Nanobody variants against a YlxR domain-containing protein

Target, a YlxR domain-containing protein from Microbacteriaceae: MEPVRTCIGSRARAPRSSLVRIVVRDGRLVVDETASLPGRGAWLTPSLEAFESAVKRRAFRRAFRLGSDPDPQELRDHLVARAAGTAPPTPSSTTTTGHDRTG

Starting nanobody binder, numbered sequentially along the chain: QWQLVESGGGLVQAGGSLRLSCTASGRTISNSYMGWYRQTAGNEREWVAFILSSGHAVYADSVKGRFTISRDNAKNTVYLQMNSLKPEDTAVYYCARLEYDYSTYTYITYWGQGTPVTVSS

Predicted structure:
Amino acid sequence: MEPVRTCIGSRARAPRSSLVRIVVRDGRLVVDETASLPGRGAWLTPSLEAFESAVKRRAFRRAFRLGSDPDPQELRDHLVARAAGTAPPTPSSTTTTGHDRTG
Amino acid sequence: QWQLVESGGGLVQAGGSLRLSCTASGRTISNSYMGWYRQTAGNEREWVAFILSSGHAVYADSVKGRFTISRDNAKNTVYLQMNSLKPEDTAVYYCARLEYDYSTYTYITYWGQGTPVTVSS
Repeated sequence: MEPVRTCIGSRARAPRSSLVRIVVRDGRLVVDETASLPGRGAWLTPSLEAFESAVKRRAFRRAFRLGSDPDPQELRDHLVARAAGTAPPTPSSTTTTGHDRTG
Repeated sequence: QWQLVESGGGLVQAGGSLRLSCTASGRTISNSYMGWYRQTAGNEREWVAFILSSGHAVYADSVKGRFTISRDNAKNTVYLQMNSLKPEDTAVYYCARLEYDYSTYTYITYWGQGTPVTVSS
């Protein structure tokens, strides 16, 4: 049995394993890769579409109870790297959004 | 069925400019995530730029400030304006359309045929 969470961007319920946990650190949105960091989190389908929907609706500011919108740039870069099929820019990490095997 | 067709590649001297175009047929790009990749011989394709459905553009560090991606939804076309070109920009440039598949939770990428760009020193 797998927990279900609501994506902050699409507002759809999805298995937790299909989502990434987002937290705020120093006013920036960051991915909590292991879903282990303390504090308030939000769940996001790791797609650019879901991310853009959440940013457009200012959903992160509300979810984290902030006075202003958190900086989305680090999260955007992560999602772009995931969409491009490259690992996040860390020396020892590899993240793959499946292989681009279509077209 | 649909396809992406790139154009605008060629030979240019370092410091010069080119504008690449990518026109989609069969499907509108107005709500699509479009991008440009490039590939040199013996290497994997390298991401260059995306234009998000919101119109926001994101770039690889190696091209920031020199390249501009844009879209014209009425023409179903995405552009890559490449300025201040360097020999290391020499590659085959591919247009791409990205779709997130919610049933598999992965991206599907559709590629154009590629347009070669050669930057001579």

Every structure here is predicted, and every binding outcome is computed from those structures rather than measured.

1. Problem: True or false: the binder variant with S53E and S54D is predicted to outperform the starting design. Solution: False, the two roughly tie. Neither CDR2 serine has a steady target contact, and both acidic replacements sit near the like charge of target E52. The pose shifts, and binder Y37 gains a hydrogen bond to the backbone of target A84, which may offset the repulsion. The starting design remains the current lead.

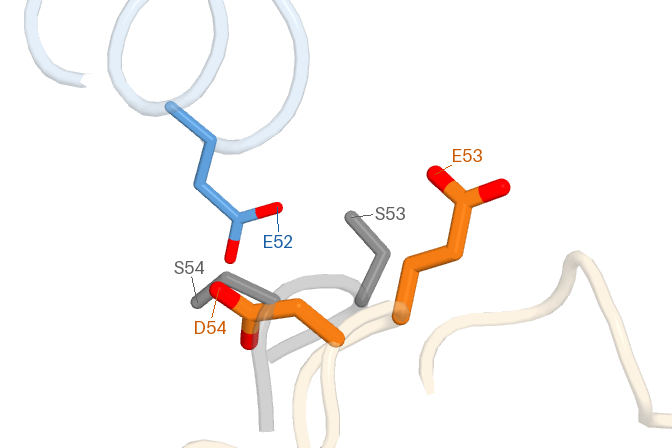
S53E and S54D near target E52, with old side chains in gray, new ones in orange and target residues in blue. Dashes in these pictures mark polar contacts in a single prediction; the text follows the consensus of the predictions, so the two can differ.

2. Problem: Does L52R bring stronger predicted binding than the current lead's? Solution: No, predicted binding weakens. In CDR2, binder L52 rests against target L48 and E52. Arginine could in principle pair with the glutamate, but the variant has no reliable pose, suggesting that leucine's nonpolar packing matters more.

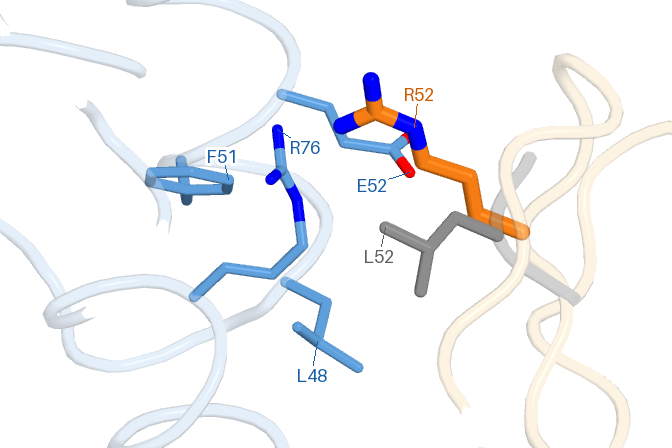
L52R overlaid on the earlier pose, with target L48, F51, E52 and R76.

3. Problem: Is I108S expected to make the binder stickier? Solution: No, it is predicted to be less sticky. Binder I108, in CDR3, makes no steady target contact, and the variant cannot be placed confidently, so contacts do not explain the loss.

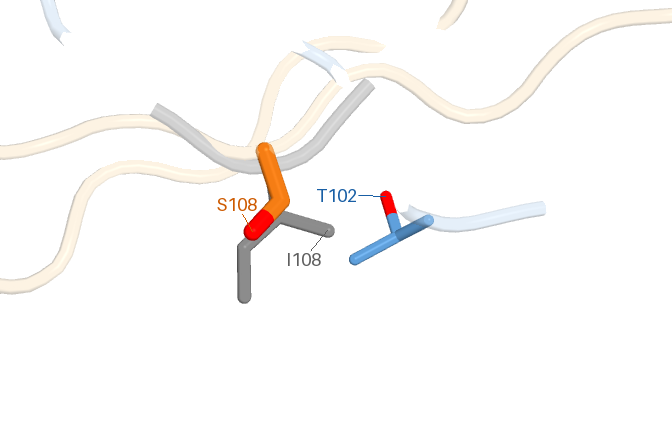
I108S overlaid on the earlier pose, with target T102.

4. Problem: You need a binder predicted to be at least as good as the current lead. Does T109Y clear that bar? Solution: No, it falls short. This CDR3 threonine has no consistent partner on the target. With the tyrosine variant's pose uncertain, the cause remains open.

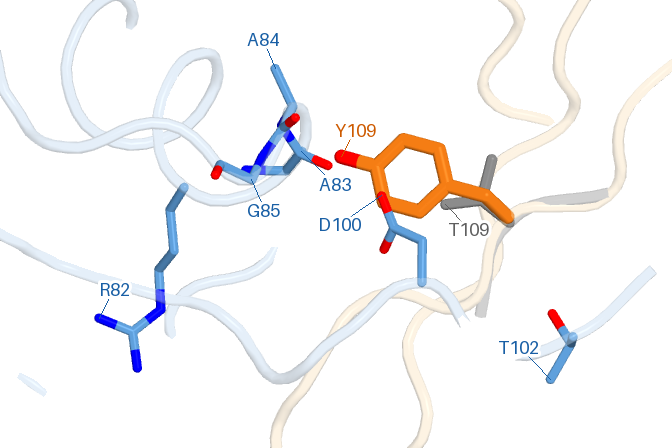
T109Y overlaid on the earlier pose, with target R82 through G85, D100 and T102.

5. Problem: Up, down or flat: predicted binding after Y33W and Y100T? Solution: Far down. Binder Y33, in CDR1, lies against target L48 and E49 and hydrogen-bonds to the latter's backbone. Binder Y100, in CDR3, covers target T45, P46 and S47. No dependable pose emerges. Tryptophan may be too bulky and threonine too short, but this variant cannot separate their effects.

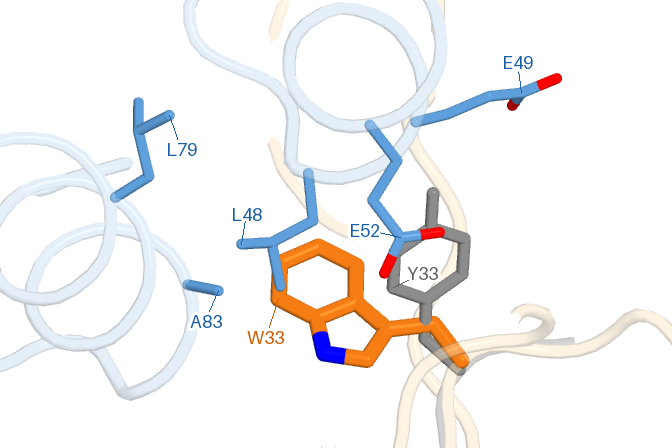
Y33W overlaid on the earlier pose, with target L48, E49, E52, L79 and A83.

6. Problem: True or false: Y100V is predicted to outperform the current lead. Solution: False, it underperforms. The binder's tyrosine spans the target loop from T45 to S47. A short, branched valine probably cannot reach as far, though its placement is unresolved.

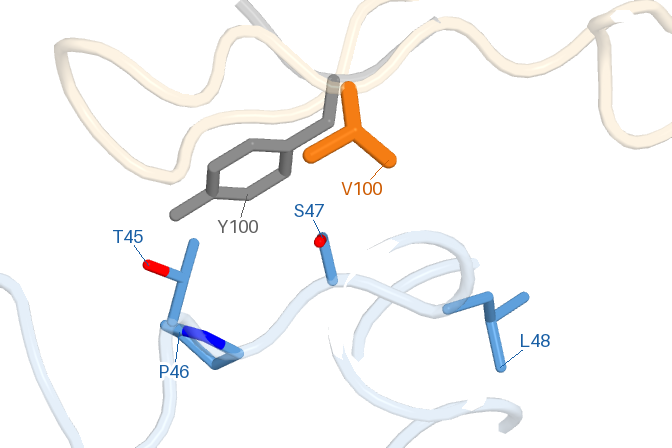
Y100V overlaid on the earlier pose, with target T45 through L48.

7. Problem: Do V58T and Y102T strengthen predicted binding? Solution: No, it about matches the current lead's. In CDR2, binder V58 contacts target R76 and V80, while the similarly shaped threonine keeps only V80. In CDR3, Y102T gives up target T45. As the pose shifts, binder H56 picks up target R76, perhaps compensating, and binder Y107 leaves target S47. Neither mutation is kept.

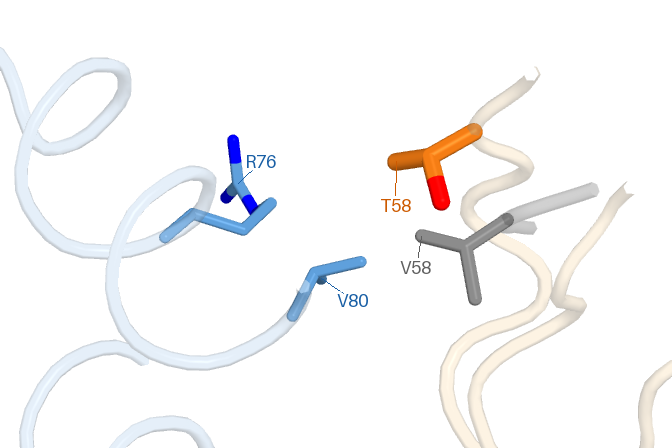
V58T with target R76 and V80.

8. Problem: Does L52N make the modelled binder stickier? Solution: No, it is predicted to be far less sticky. Asparagine is close to leucine in size but polar, so it likely makes a poor neighbor for target L48, which the leucine contacts along with target E52. The variant's own contacts are uncertain.

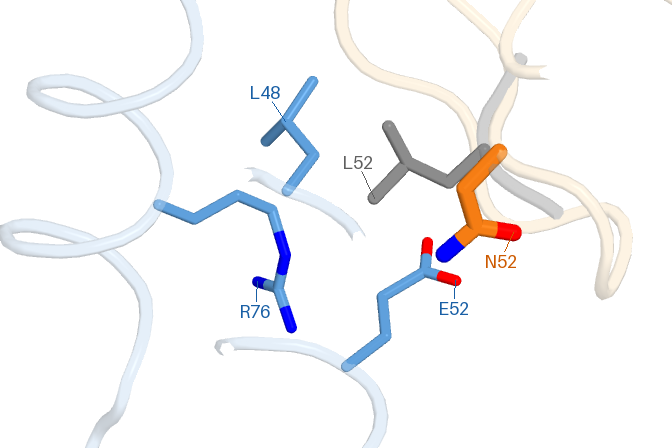
L52N overlaid on the earlier pose, with target L48, E52 and R76.

9. Problem: Does L52Q at least equal the current lead in predicted binding? Solution: No, it falls short. Glutamine offers a longer amide toward target L48 and E52, yet again no trustworthy pose results. Together with arginine and asparagine, it suggests that this binder position prefers a hydrophobic side chain.

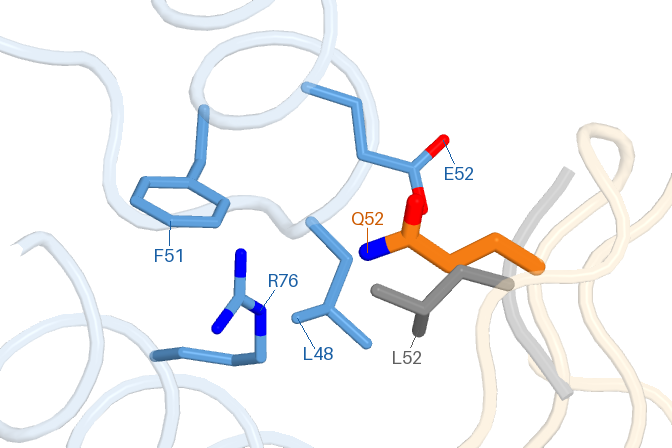
L52Q overlaid on the earlier pose, with target L48, F51, E52 and R76.

10. Problem: Up, down or flat: predicted binding after Y100M? Solution: Flat. Methionine only grazes target P46, where tyrosine covers T45 through S47. Binder Y105 gains a hydrogen bond to target S18 and another, through its own backbone, to target R82, while binder F50 loses target V80. These changes may balance, with the long, flexible methionine an adequate stand-in. The current lead stays.

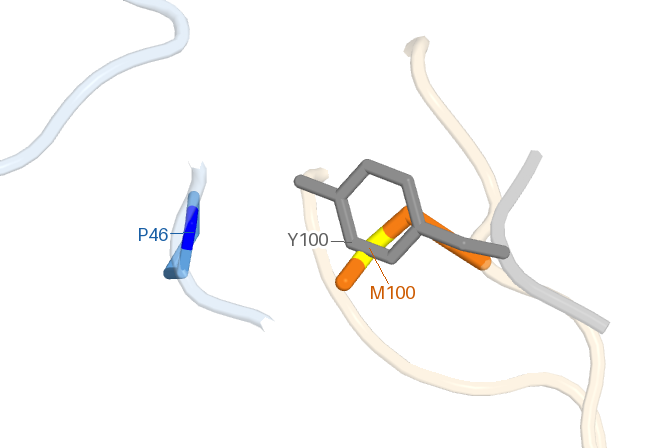
Y100M with target P46, the old binder overlaid on the new pose.

11. Problem: True or false: L98F with Y107A is predicted to outperform the current lead. Solution: False, it does far worse. In CDR3, binder L98 just brushes target A83, while binder Y107 contacts target S47 and A83 and hydrogen-bonds to the backbone of target L48. Alanine offers neither ring nor hydroxyl, and phenylalanine may crowd its site. The pose is unsettled, and either mutation could be responsible.

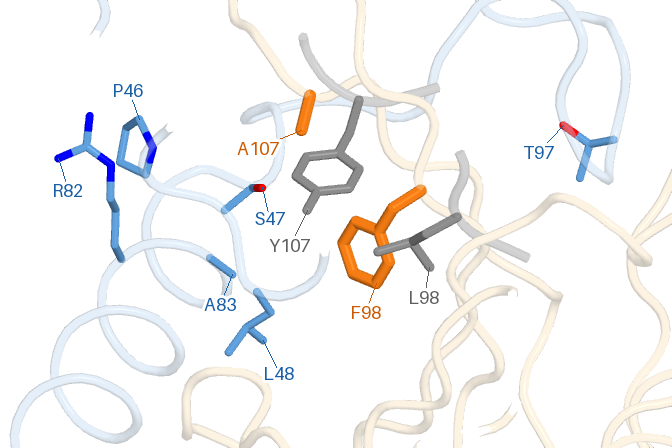
Y107A and L98F with target P46, S47, L48, R82, A83 and T97.

12. Problem: Do Y102F and Y107F bring stronger predicted binding? Solution: No, it weakens greatly. Both rings remain but lose their hydroxyls, and the variant cannot be positioned reliably. Losing the hydrogen bond from binder Y107 to the backbone of target L48 is a plausible cause. However, binder Y102, which lies on target T45, changes too, so the effect is not isolated.

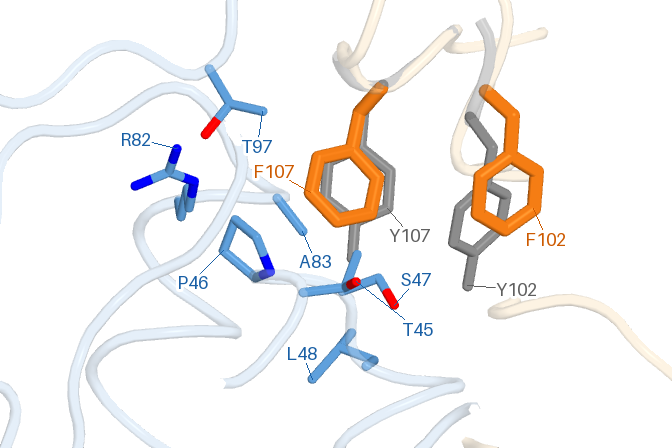
Y107F and Y102F overlaid on the earlier pose, with target T45 through L48, R82 and A83.

13. Problem: Is Y100N expected to make the binder stickier? Solution: No, it is predicted to be less sticky. Its pose is doubtful, but asparagine, like valine, may be too short to replace tyrosine along target T45, P46 and S47. That fits the tolerance for the longer methionine.

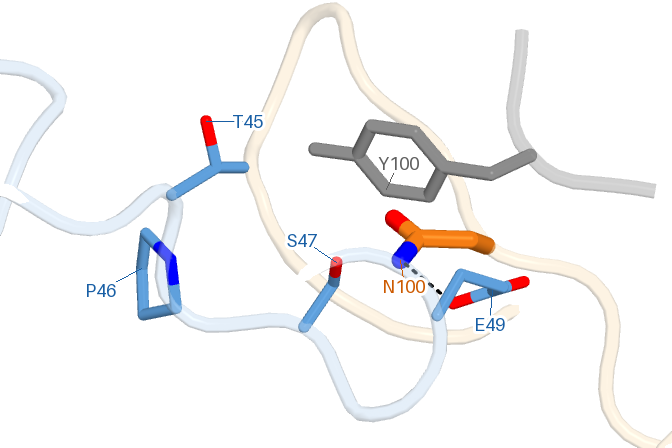
Y100N with target T45, P46, S47 and E49.

14. Problem: The bar is the current lead's predicted binding. Does Y33K with Y102G clear it? Solution: No, it falls short. The binder loses one ring from target L48 and E49 and another from target T45. Lysine might suit the nearby target glutamates, but no convincing pose supports that pairing. Lost packing or a loop loosened by glycine could each contribute.

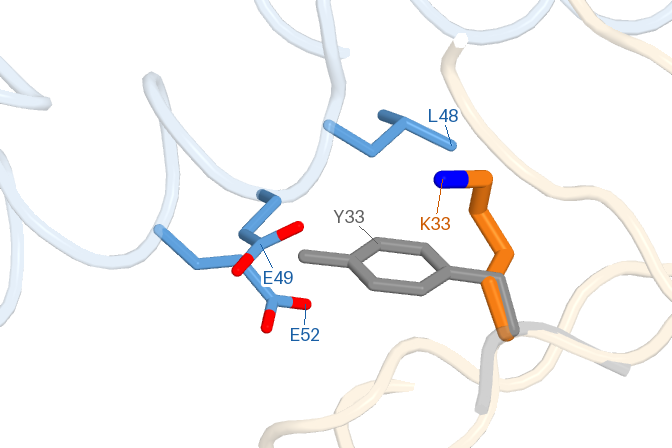
Y33K overlaid on the earlier pose, with target L48, E49 and E52.

15. Problem: Up, down or flat: predicted binding after F50E? Solution: Far down. Binder F50, in CDR2, sits on target V80, A83 and A84, a nonpolar helix face. Burying a charge there is probably costly, although the glutamate's actual placement is uncertain.

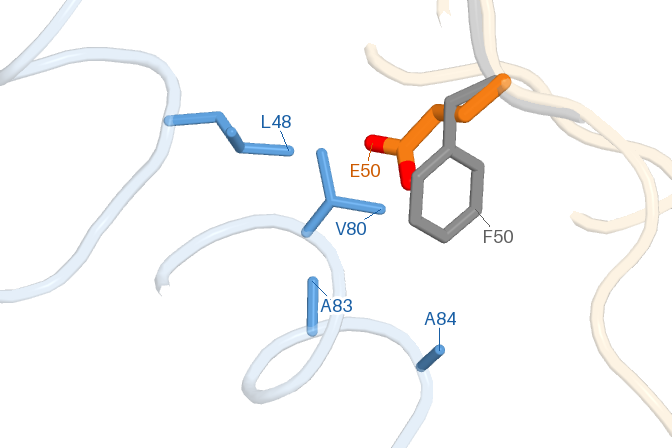
F50E overlaid on the earlier pose, with target L48, V80, A83 and A84.

16. Problem: True or false: T109H is predicted to outperform the current lead. Solution: True, by a wide margin. Where threonine has no steady contact, histidine hydrogen-bonds to the backbone of target A83 and rests against target T86 in a shifted pose. Since tyrosine fares worse here, the gain likely reflects histidine's smaller ring and the placement of its nitrogens. This variant becomes the current lead.

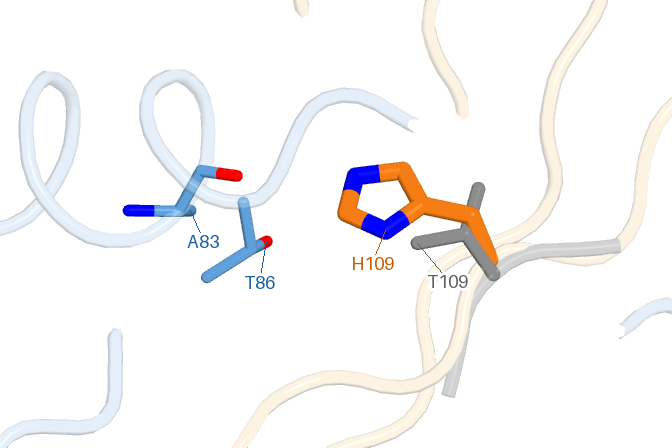
T109H with target A83 and T86, the old binder overlaid on the new pose.

17. Problem: Do L98A and T106G, added to T109H, strengthen predicted binding? Solution: Yes, stronger binding is predicted. Binder A98 settles against target A83, which leucine only skims, and binder G106 lightly touches target T94, where threonine has no steady contact. The pose shifts: binder L52 gains target R76 and binder Y107 gains target R82, while binder Y37, W47 and H109 lose their packing against target A87, V80 and T86, respectively. Smaller side chains may let CDR3 seat more closely, but neither mutation earns the credit alone. Both join the current lead.

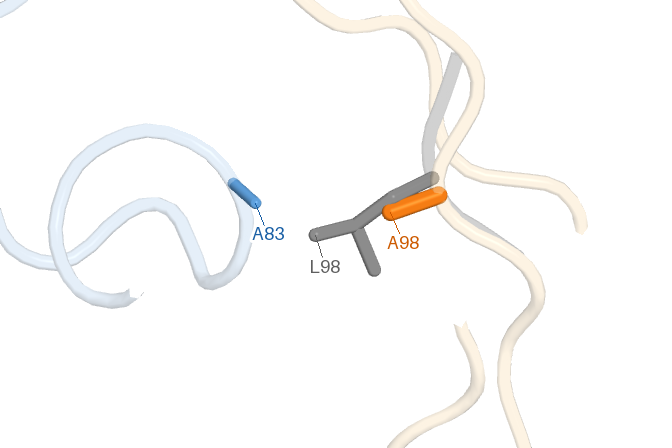
L98A with target A83.

18. Problem: Does Y102P make the modelled binder stickier? Solution: No, it is predicted to be less sticky. Proline loses the tyrosine's contact with target T45, and the pose shifts. The variant containing Y102T loses that contact too yet ties its own lead, so proline's constraint on the CDR3 backbone may be the larger problem. The mutation is dropped.

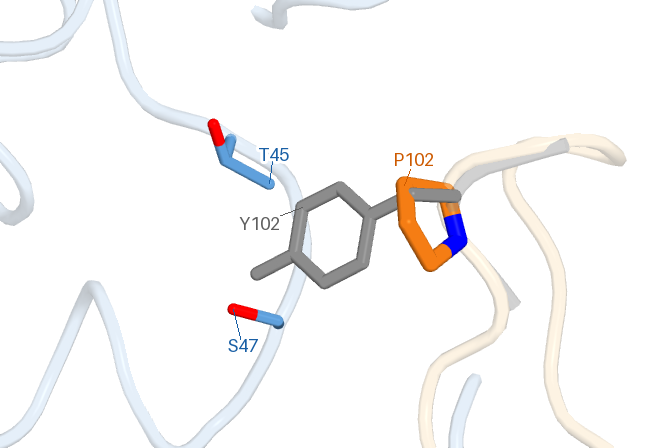
Y102P with target T45 and S47.

The best design overall is variant 17, carrying L98A, T106G and T109H. Its predicted binding is far better than the start's, and its interface is modelled with moderate confidence.

Final sequence: QWQLVESGGGLVQAGGSLRLSCTASGRTISNSYMGWYRQTAGNEREWVAFILSSGHAVYADSVKGRFTISRDNAKNTVYLQMNSLKPEDTAVYYCARAEYDYSTYGYIHYWGQGTPVTVSS

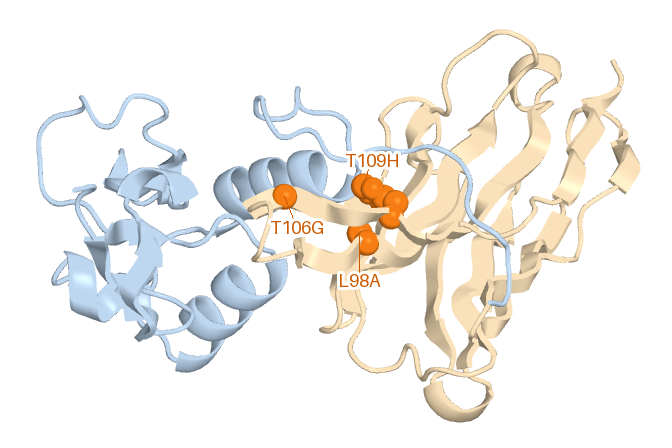
The final complex, with the target in pale blue, the binder in pale orange and the L98A, T106G and T109H sites as orange spheres.

Against this target, the predictions favor a hydrophobic center, with binder W47, F50 and L52 together covering the helical target residues L48, V80, A83 and A84. Around it they favor hydrogen bonds to the target backbone, from binder Y107 to target L48 and from binder H109 to target A83, the histidine being the clearest single gain. In the final model, binder Y33, S53 and S54 also hydrogen-bond to target E52. Binder position 100 appears to need a long side chain, tyrosine or methionine, beside target P46, and small residues at binder positions 98 and 106 are favored as a pair.

In the binder, the predictions disfavor glutamate at 50, polar or charged residues at 52, short side chains at 100, proline at 102, serine at 108 and tyrosine at 109. They also favor keeping Y33 and Y107, although that evidence comes only from paired mutations.